Scientist: The target is the DUF4468 domain-containing protein from Pseudidiomarina, and the binder is a nanobody. Both chains are numbered straight through from their first residue.
Target sequence: MNYWNYTVIGATALLTVAGCQSTEPYQPAVVTNVVEVSASQQEIYTKARQWFSEYFVSGESVIDYEDAESGTIIGNGITTIGVEEPFGLVAFKVDFTMRVDTKDGKFKAEYKINKHLNVGSGQSVEMYSVTEERKAKAKKAVEAITADLRQYIDSAPSSDDW
Starting nanobody sequence: QVQLVESGGGSVQAGGSLRLSCAASGYIPSNRVIAWFRQAPGKGDERVAVIDLLTGITNYADSVKGRFTISQDNAKNTVYLQMNSLKPEDTALYYCASGPNWESGLDGYNWGQGTQVTVSS

Predicted complex (target, then binder):
């Protein structure tokens, strides 16, 4: 009986291809990057910790964990990935967890993109479902955060330059 | 504390162009915005352009849309404002600021000193 109904529903599957995918609940995404840098683990950790203090300065972003011996830093943040047209009415944001692990000559940045938000008029609304385009923008945004950290590590004077 | 220095102001005839620069003296985290403001005589501050440093997304006031372009140079700690088709009403002190995001008010902004733009008819 169920086989017969699903066979008849085969034409219905053609009608649902685009619609059903756009309504699925958002599932957190993981984005991981390993970045080579010319520095010891201790120097990378020290500069990454300084970067975290500057990047995660607002009440919306906090450092959750740090361990200099293991070379690990974890923070939670929010970043803008786009704006609605017309400009200025709504910002598209993601809430993410960033974990940095350090070793001699490299660091790993791992992001959990926890949720998508629409922010406007003093309100923040969590998105139930998220388009593939918006997911791609979120991935691009967190990869840009990693590039910013890499640039900071490469360019920043050490603590010895005071 | 980051300091911002504007340059590129001056006098120009109506219909002309100017390019303003906003150079930062230190690190600006990529989760901040850079905005250009102007203050005309007898008026309050107007935010004319903003750029999100992480995404490169921009926004403009209606009064300048299509004529002004904000951009950043990733290699040079610098943000630009290209001003084309200038009008006498664009005469103002222009200044840049670094802020926590563009939907915030003026709280938490770091300000430059400004550069004068004068457009004669």
């Amino acid at each position: 009986m169920n086989y017969w109904n699903y066979t008849v529903i085969g034409a219905t599957a053609l009608l649902t291809v685009a619609g059903c995918q756009s309504t699925e609940p958002y599932q957190p995404a993981v984005v991981t990057n390993v970045v080579e840098v010319s520095a010891s683990q201790q120097e990378i950790y020290t500069k990454a910790r300084q970067w975290f203090s500057e990047y995660f300065v607002s009440g919306e972003s906090v450092i959750d964990y740090e361990d200099a011996e293991s070379g690990t830093i974890i923070g939670n943040g929010i970043t803008t990935i786009g704006v609605e047209e017309p400009f200025g009415l709504v910002a598209f944001k993601v809430d993410f967890t960033m974990r940095v692990d350090t070793k001699d000559g490299k660091f790993k940045a791992e992001y959990k993109i926890n949720k998508h938000l629409n922010v406007g008029s003093g309100q923040s609304v969590e998105m139930y479902s998220v388009t593939e385009e918006r997911k791609a923008k979120a991935k691009k945004a967190v990869e840009a955060i990693t590039a910013d950290l890499r640039q900071y590590i490469d360019s920043a004077p050490s603590s010895d330059d005071w | 504390q980051v300091q911002l220095v504007e340059s590129g102001g001056g006098s120009v005839q109506a219909g002309g162009s100017l390019r303003l620069s906003c150079a930062a003296s230190g690190y600006i985290p990529s989760n901040r915005v850079i905005a250009w403001f102007r203050q005309a005589p007898g008026k309050g501050d107007e935010r004319v352009a903003v750029i999100d440093l992480l995404t490169g997304i921009t926004n403009y006031a209606d009064s300048v849309k299509g004529r002004f372009t904000i951009s950043q140079d990733n290699a040079k700690n610098t943000v630009y404002l290209q001003m084309n088709s200038l009008k006498p009403e664009d005469t103002a002190l222009y200044y840049c600021a670094s802020g926590p995001n563009w939907e915030s008010g003026l709280d938490g902004y770091n300000w430059g000193q400004g550069t004068q733009v004068t457009v004669s008819s």
Every structure and every outcome we discuss is computed, and no laboratory measurement of binding supports any of them. The first design carries Y27R + L54F, one substitution in CDR1 and one in CDR2. How does it compare with the starting nanobody?

Colleague: It is predicted to be deleterious, so the starting nanobody stays the incumbent. Neither version has a pose the model trusts, so the contacts can't say why. The chemistry does change: R27 swaps an aromatic ring for a positive charge, while F54 is bulkier than leucine.

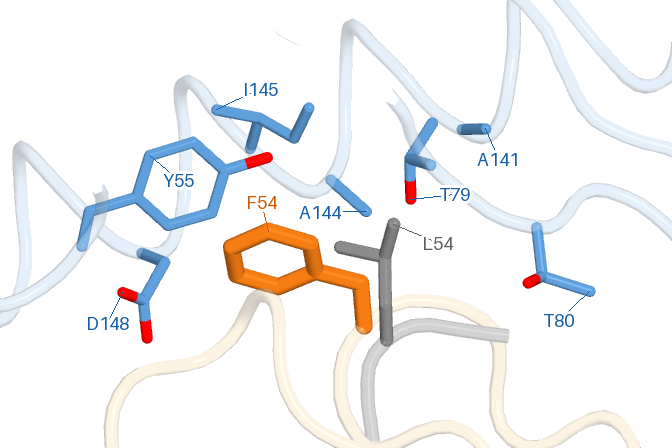
Close-up of L54F, with the old side chain in gray, the new one in orange and target residues, including T79, A141, A144 and I145, in blue. Dashes in these pictures mark polar contacts in a single prediction; some don't hold up in repeat predictions, and the text doesn't count them.

Scientist: What about S30D + L54D, again in CDR1 and CDR2?

Colleague: This pair is also expected to reduce affinity, and the incumbent is kept. There is still no reliable pose on either side, so the reason stays open. Both substitutions add a negative charge, and at position 54 it replaces a greasy side chain.

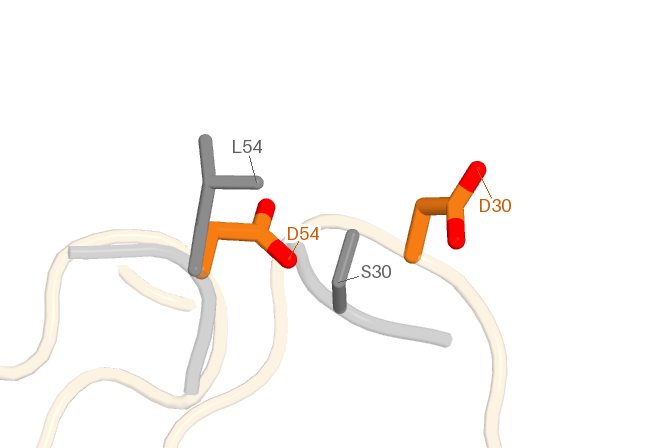
Close-up of S30D and L54D, with the old binder laid onto the new pose and no target residue close enough to be drawn.

Scientist: Next is N59Y + W102V, which pairs the end of CDR2 with CDR3.

Colleague: A large gain in affinity is expected, and both substitutions are carried forward into a new incumbent. It now has a confident pose, in which Y59 packs against the target's E85 and L89, and V102 against V83 and L89. The starting pose was too uncertain to show what N59 and W102 did. A plausible reason is that two less polar or more compact side chains suit the greasy surface around L89, though the pair can't be split.

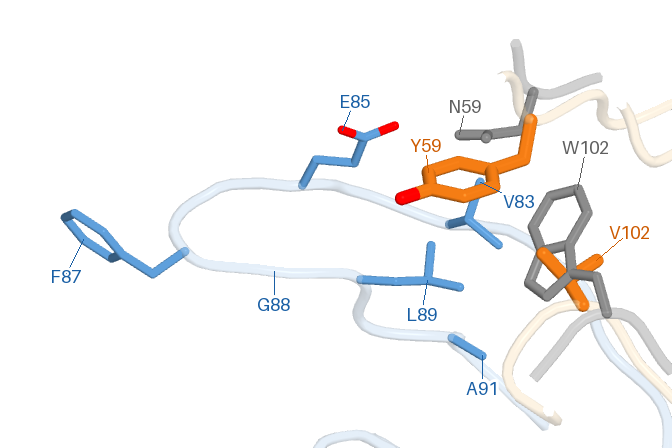
Close-up of N59Y and W102V, with target residues including V83, E85 and L89.

Scientist: With those in place, how does P29S + R32I in CDR1 do?

Colleague: Strongly deleterious, according to the predictions, so the incumbent stands. There, P29 packs on the target's E54 and Y55, and R32's side chain hydrogen-bonds to the backbone of E54. The new design has no dependable pose in which to find either contact. Isoleucine can't make a side-chain hydrogen bond, which may be part of the loss.

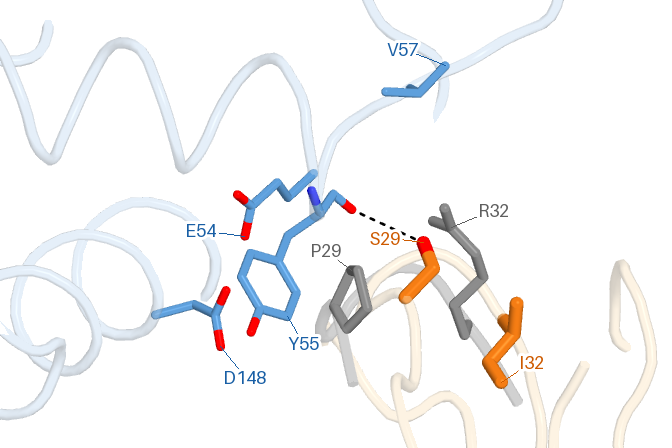
Close-up of P29S and R32I, with target residues including E54 and Y55.

Scientist: And P29I + L54Y, which keeps position 29 greasy?

Colleague: Affinity is expected to fall sharply, and neither substitution is kept. In the incumbent, L54 nestles against the target's T79, A141, A144 and I145, while P29 touches E54 and Y55. The model places neither new side chain with confidence. Tyrosine is larger than leucine and carries a hydroxyl, so it may suit that mostly greasy patch less well.

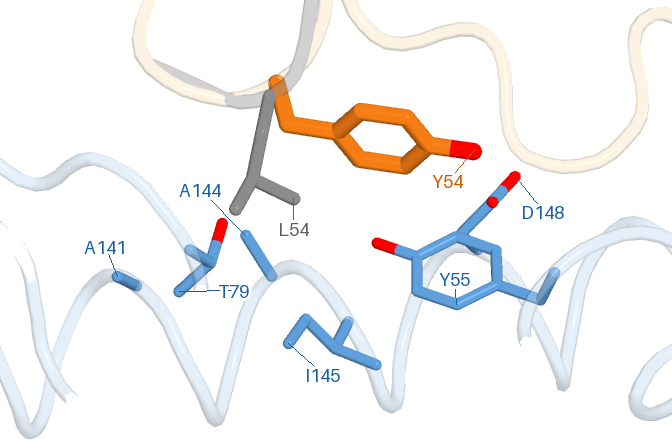
Close-up of L54Y, with the variant laid onto the earlier design's pose and target residues including T79, A141, A144 and I145.

Scientist: The next design changes CDR1 twice, with Y27L + S30D.

Colleague: The prediction is strongly deleterious, and the incumbent is unchanged. Its Y27 hydrogen-bonds to the target's W51 and D148 and packs on W51, E54, D148 and Y152. S30 hydrogen-bonds to Y55 and D148 through its side chain, and to D148 again through its backbone. None of this can be placed reliably in the variant. Leucine lacks tyrosine's hydroxyl, and D30 would bring a negative charge near D148, which is also negative.

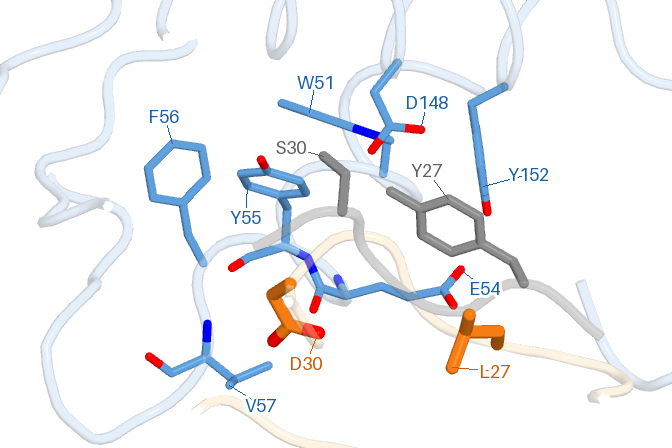
Close-up of Y27L and S30D, with the variant laid onto the earlier design's pose and target residues including W51, E54, Y55, D148 and Y152.

Scientist: Does S30L + V102F, in CDR1 and CDR3, fare differently?

Colleague: It is predicted to be far worse than the incumbent, which remains in place. F102 keeps V83 and L89 and adds the target's T80, so that site gains contact. L30 still packs on D148 but makes none of serine's hydrogen bonds, as a purely greasy side chain would suggest. Nearby, Y27 loses its packing on W51, P29 its packing on Y55, and N31 a backbone hydrogen bond to Y55. Extra contact at position 102 evidently doesn't make up for the rest.

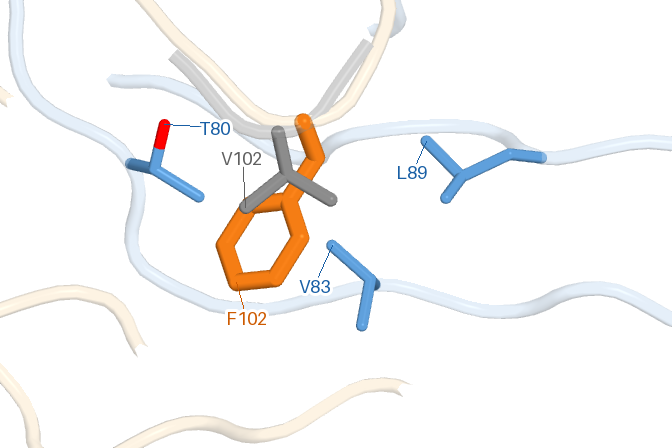
Close-up of V102F, with target residues T80, V83 and L89.

Scientist: Now two aromatic rings in CDR2, L54F + I57F.

Colleague: A large drop in affinity is expected, so L54 and I57 stay. F54 keeps A141 and A144 and picks up the target's I81 and K140, but gives up T79 and I145. F57 trades G82 for E85 and L89 while holding V83. The whole pose shifts, and in CDR1 both Y27 and P29 lose E54, while S30 loses its hydrogen bond to Y55. The rings may simply be too big to sit where the smaller side chains did.

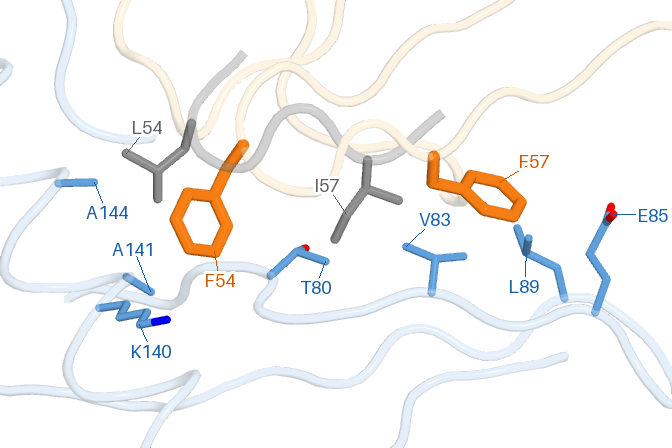
Close-up of L54F and I57F, with target residues including V83, E85, L89, K140, A141 and A144.

Scientist: How about S30G + Y59Q, which trims CDR1 and makes position 59 polar?

Colleague: This one is strongly deleterious in the predictions, and the incumbent holds. S30's hydrogen bonds to the target's Y55 and D148, and Y59's packing on E85 and L89, have no confident counterpart. Glycine has no side chain to hydrogen-bond with, and glutamine is less suited than tyrosine to packing on L89. Either loss could matter.

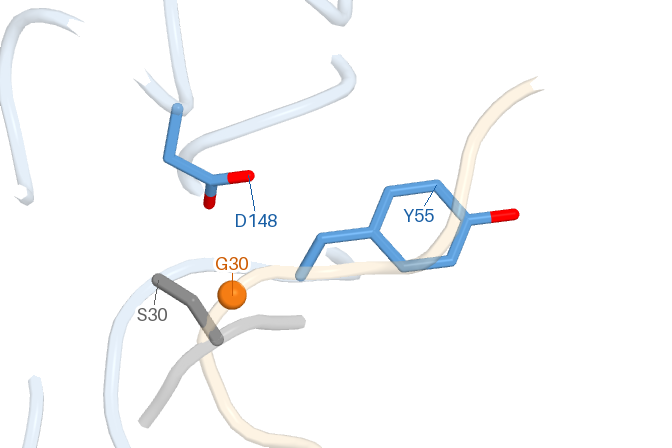
Close-up of S30G, with target residues Y55 and D148.

Scientist: L54F appears again, this time with a CDR3 substitution: L54F + E103F.

Colleague: Much weaker binding is predicted, and neither substitution is adopted. In the incumbent, E103 forms a salt bridge with the target's K93 and packs on V119, while L54 covers T79, A141, A144 and I145. The variant's pose can't be trusted at either position. Phenylalanine has no charge to pair with K93, a likely cost.

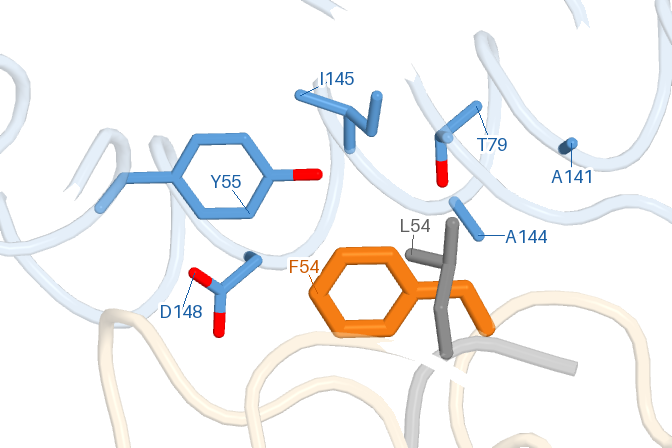
Close-up of L54F, with target residues including T79, A141, A144 and I145.

Scientist: D52K + N101Y touches CDR2 and CDR3 at two new positions.

Colleague: Affinity is expected to fall by a wide margin, leaving the incumbent as it was. The contacts explain little here. D52 has only marginal contact with the target's T80, and N101 only marginal contact with E60 and K93, yet the variant has no confident pose. Lysine reverses the charge at 52 and tyrosine adds bulk at 101, but which one hurts is unclear.

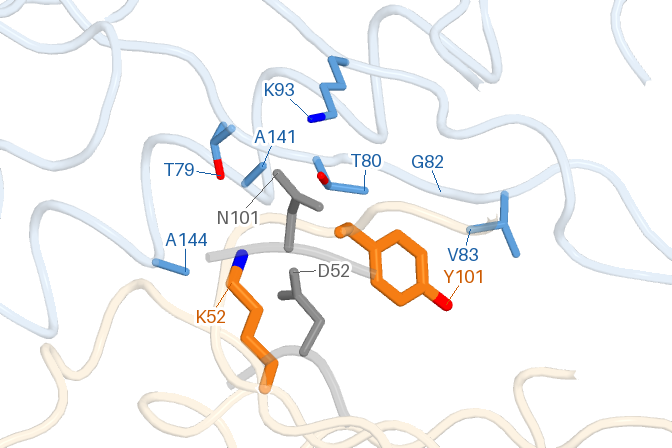
Close-up of D52K and N101Y, with target residues including T80 and K93.

Scientist: What if position 57 gets a ring with a hydroxyl, as in L54F + I57Y?

Colleague: Again a strongly deleterious prediction, so CDR2 stays as it is. Y57 packs on the target's V83 and E85 and gains a hydrogen bond to E85, but loses G82. F54 touches K140, A141 and A144, without T79 or I145. The pose moves. R32 gains a side-chain hydrogen bond to the backbone of Y55, while P29 loses E54, S30 its packing on D148, and N31 a backbone hydrogen bond to Y55. Side-chain bulk may again be the problem.

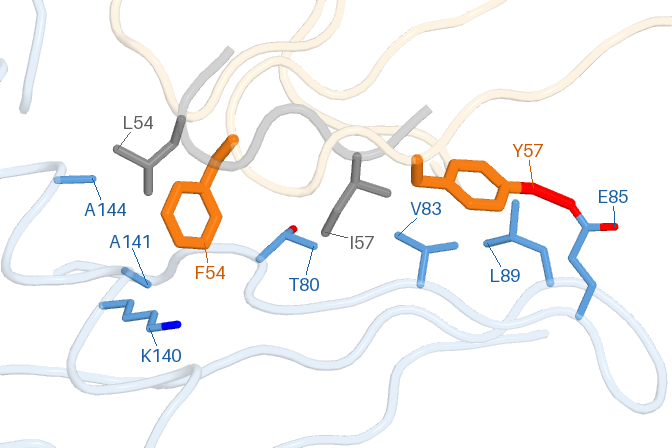
Close-up of L54F and I57Y, with target residues including V83, E85, K140, A141 and A144.

Scientist: Consider N31R + E103L, in CDR1 and CDR3.

Colleague: The model expects a severe loss of affinity, and the incumbent keeps both original residues. N31 packs on the target's Y55 and hydrogen-bonds with it twice, once from N31's own backbone and once from its side chain to the backbone of Y55. E103 pairs with K93. Neither replacement is placed confidently. Arginine is much larger than asparagine, and leucine can't form the salt bridge.

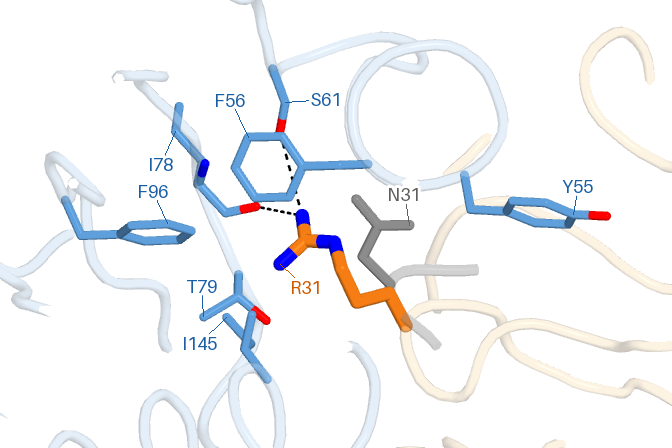
Close-up of N31R, with target residues including Y55.

Scientist: A gentler pair in CDR2, then: L54I + Y59V.

Colleague: Even so, it is predicted to be far worse, and the incumbent survives. I54 keeps the target's A144 and I145 but loses T79 and A141. V59 holds L89 and gains V83, but drops E85. T55 and I57 find new contacts on the strands, yet the pose shifts, and Y27 loses W51 altogether along with its packing on D148. Isoleucine's different branching may fill the patch less well.

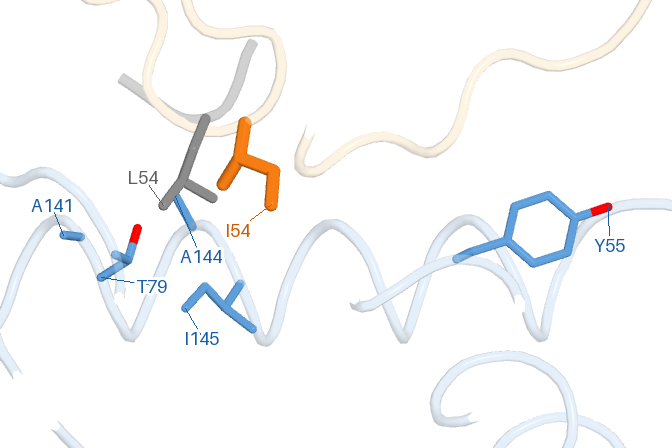
Close-up of L54I, with target residues including T79, A141, A144 and I145.

Scientist: Y27E + I57L puts a negative charge in CDR1 and a close relative of isoleucine in CDR2.

Colleague: Strongly reduced affinity is expected, and nothing is carried forward. The incumbent's Y27 sits among the target's W51, E54, D148 and Y152, and I57 packs on G82 and V83. The variant offers no trustworthy pose. Glutamate would face two negative residues, E54 and D148, so repulsion is a reasonable suspicion.

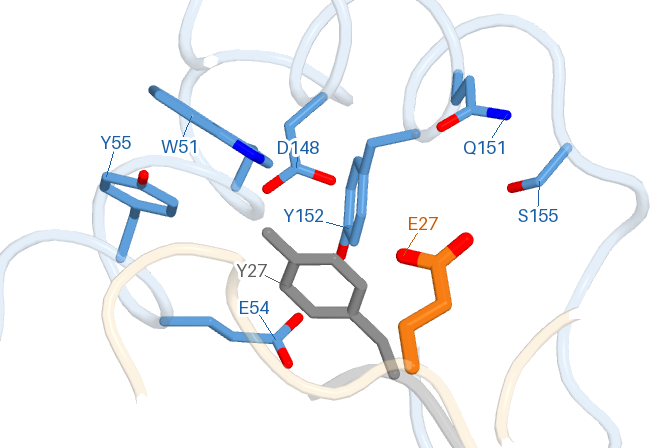
Close-up of Y27E, with the variant laid onto the earlier design's pose and target residues including W51, E54, D148 and Y152.

Scientist: Would a positive charge near D148 help? The design is S30R + E103V.

Colleague: It is predicted to be strongly deleterious, so S30 and E103 remain. R30 might be expected to attract D148, but the model shows no confident contact there. V103 could still suit the target's V119, but it gives up the charge that pairs with K93, which may account for some of the loss.

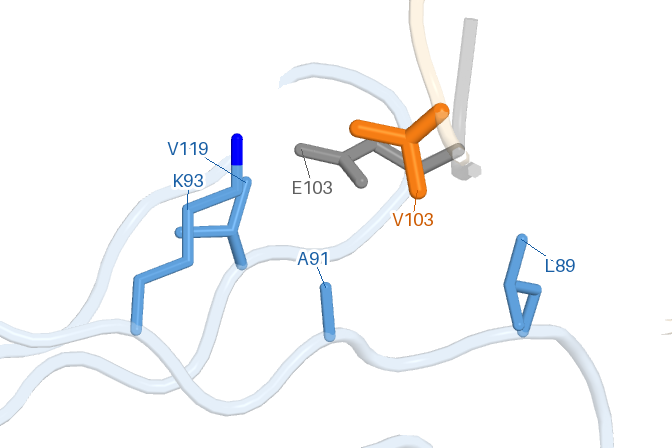
Close-up of E103V, with target residues including K93 and V119.

Scientist: And D52L + Y59L, two leucines in CDR2?

Colleague: This design is predicted to be beneficial, a plain gain, and both leucines join V102 in the new incumbent. L52 packs on the target's T80, where D52 made only marginal contact. L59 packs on V83 and E85, giving up L89, and T55 gains contact with I81. Replacing a charge with a greasy side chain at 52 may suit the strands, but the two substitutions aren't separated.

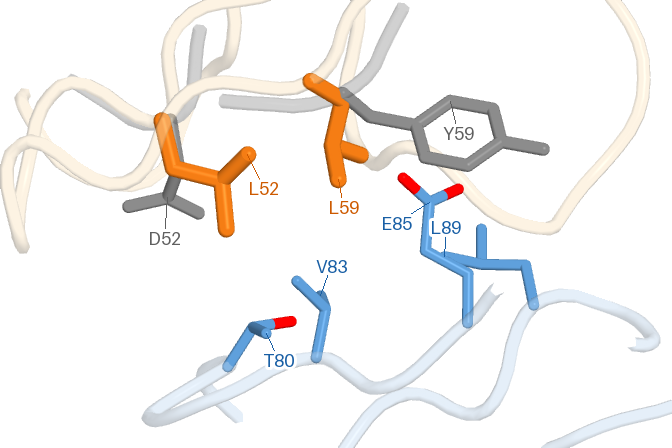
Close-up of D52L and Y59L, with target residues T80, V83, E85 and L89.

Scientist: On that background, what does Y27K + P29T do in CDR1?

Colleague: Affinity is expected to drop heavily, so the incumbent keeps Y27 and P29. K27 forms a salt bridge with the target's D148 and packs on Y55, but loses W51, E54 and Y152. T29 still packs on Y55 and adds a side-chain hydrogen bond to the backbone of E54. Meanwhile S30 loses its contacts with Y55 and D148. Lysine lacks the aromatic ring, so one salt bridge may be a poor exchange for tyrosine's broader contacts.

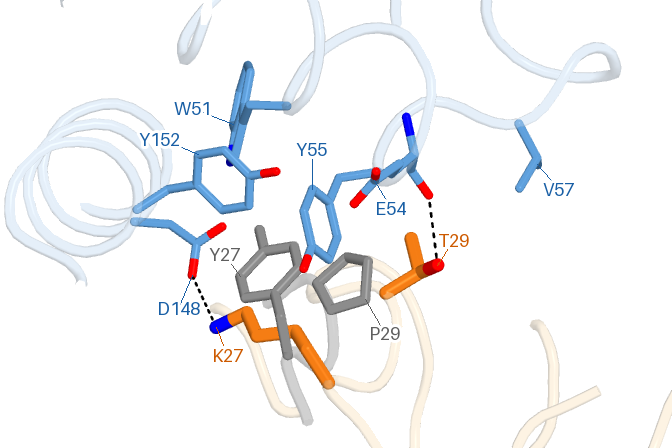
Close-up of Y27K and P29T, with target residues including W51, E54, Y55, D148 and Y152.

Scientist: Which design stands as the overall best?

Colleague: The one with D52L, N59L and W102V relative to the start. It is predicted to bind far better than the starting nanobody, with a confident interface.
Final nanobody sequence: QVQLVESGGGSVQAGGSLRLSCAASGYIPSNRVIAWFRQAPGKGDERVAVILLLTGITLYADSVKGRFTISQDNAKNTVYLQMNSLKPEDTALYYCASGPNVESGLDGYNWGQGTQVTVSS

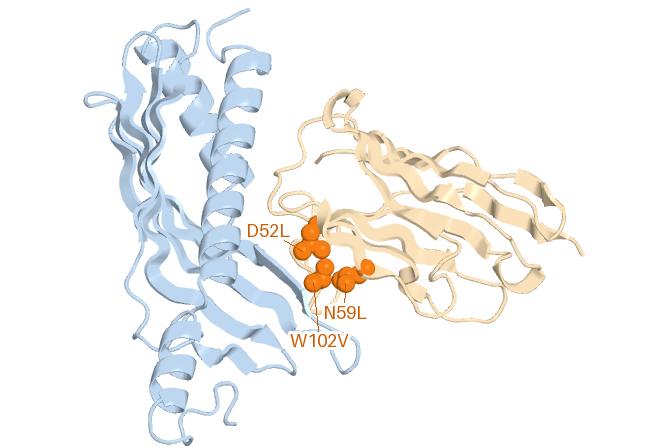
The whole final complex, with the target in pale blue, the binder in pale orange and the side chains that differ from the start as orange spheres.

Scientist: So what does this target want from a binder?

Colleague: The predictions favor three linked regions, though every design changed two positions at once, so no single substitution is proven responsible.

CDR1 grips the target's helices. Position 27 favors tyrosine, which combines a ring with hydrogen bonding near W51 and D148; arginine, leucine, glutamate and lysine all appear in losing designs. Small, polar S30 and N31 serve Y55 and D148, and P29 packs on Y55. Charge or bulk at 30 or 31 looks risky.

CDR2 wants greasy side chains of the right size. L54 fits the patch of T79, A141, A144 and I145, and designs with phenylalanine, tyrosine, isoleucine or aspartate there all lose. I57 is best left alone, as phenylalanine, tyrosine and leucine also fall short. Leucine is favored at 52 and 59, against T80, V83 and E85.

In CDR3, V102 meets L89, and E103 should keep its negative charge for K93, since phenylalanine, leucine and valine all come with large predicted losses.

The broader caution is that a new contact isn't necessarily a gain. Several losing designs add packing, a hydrogen bond or a salt bridge while loosening CDR1's hold on the helices.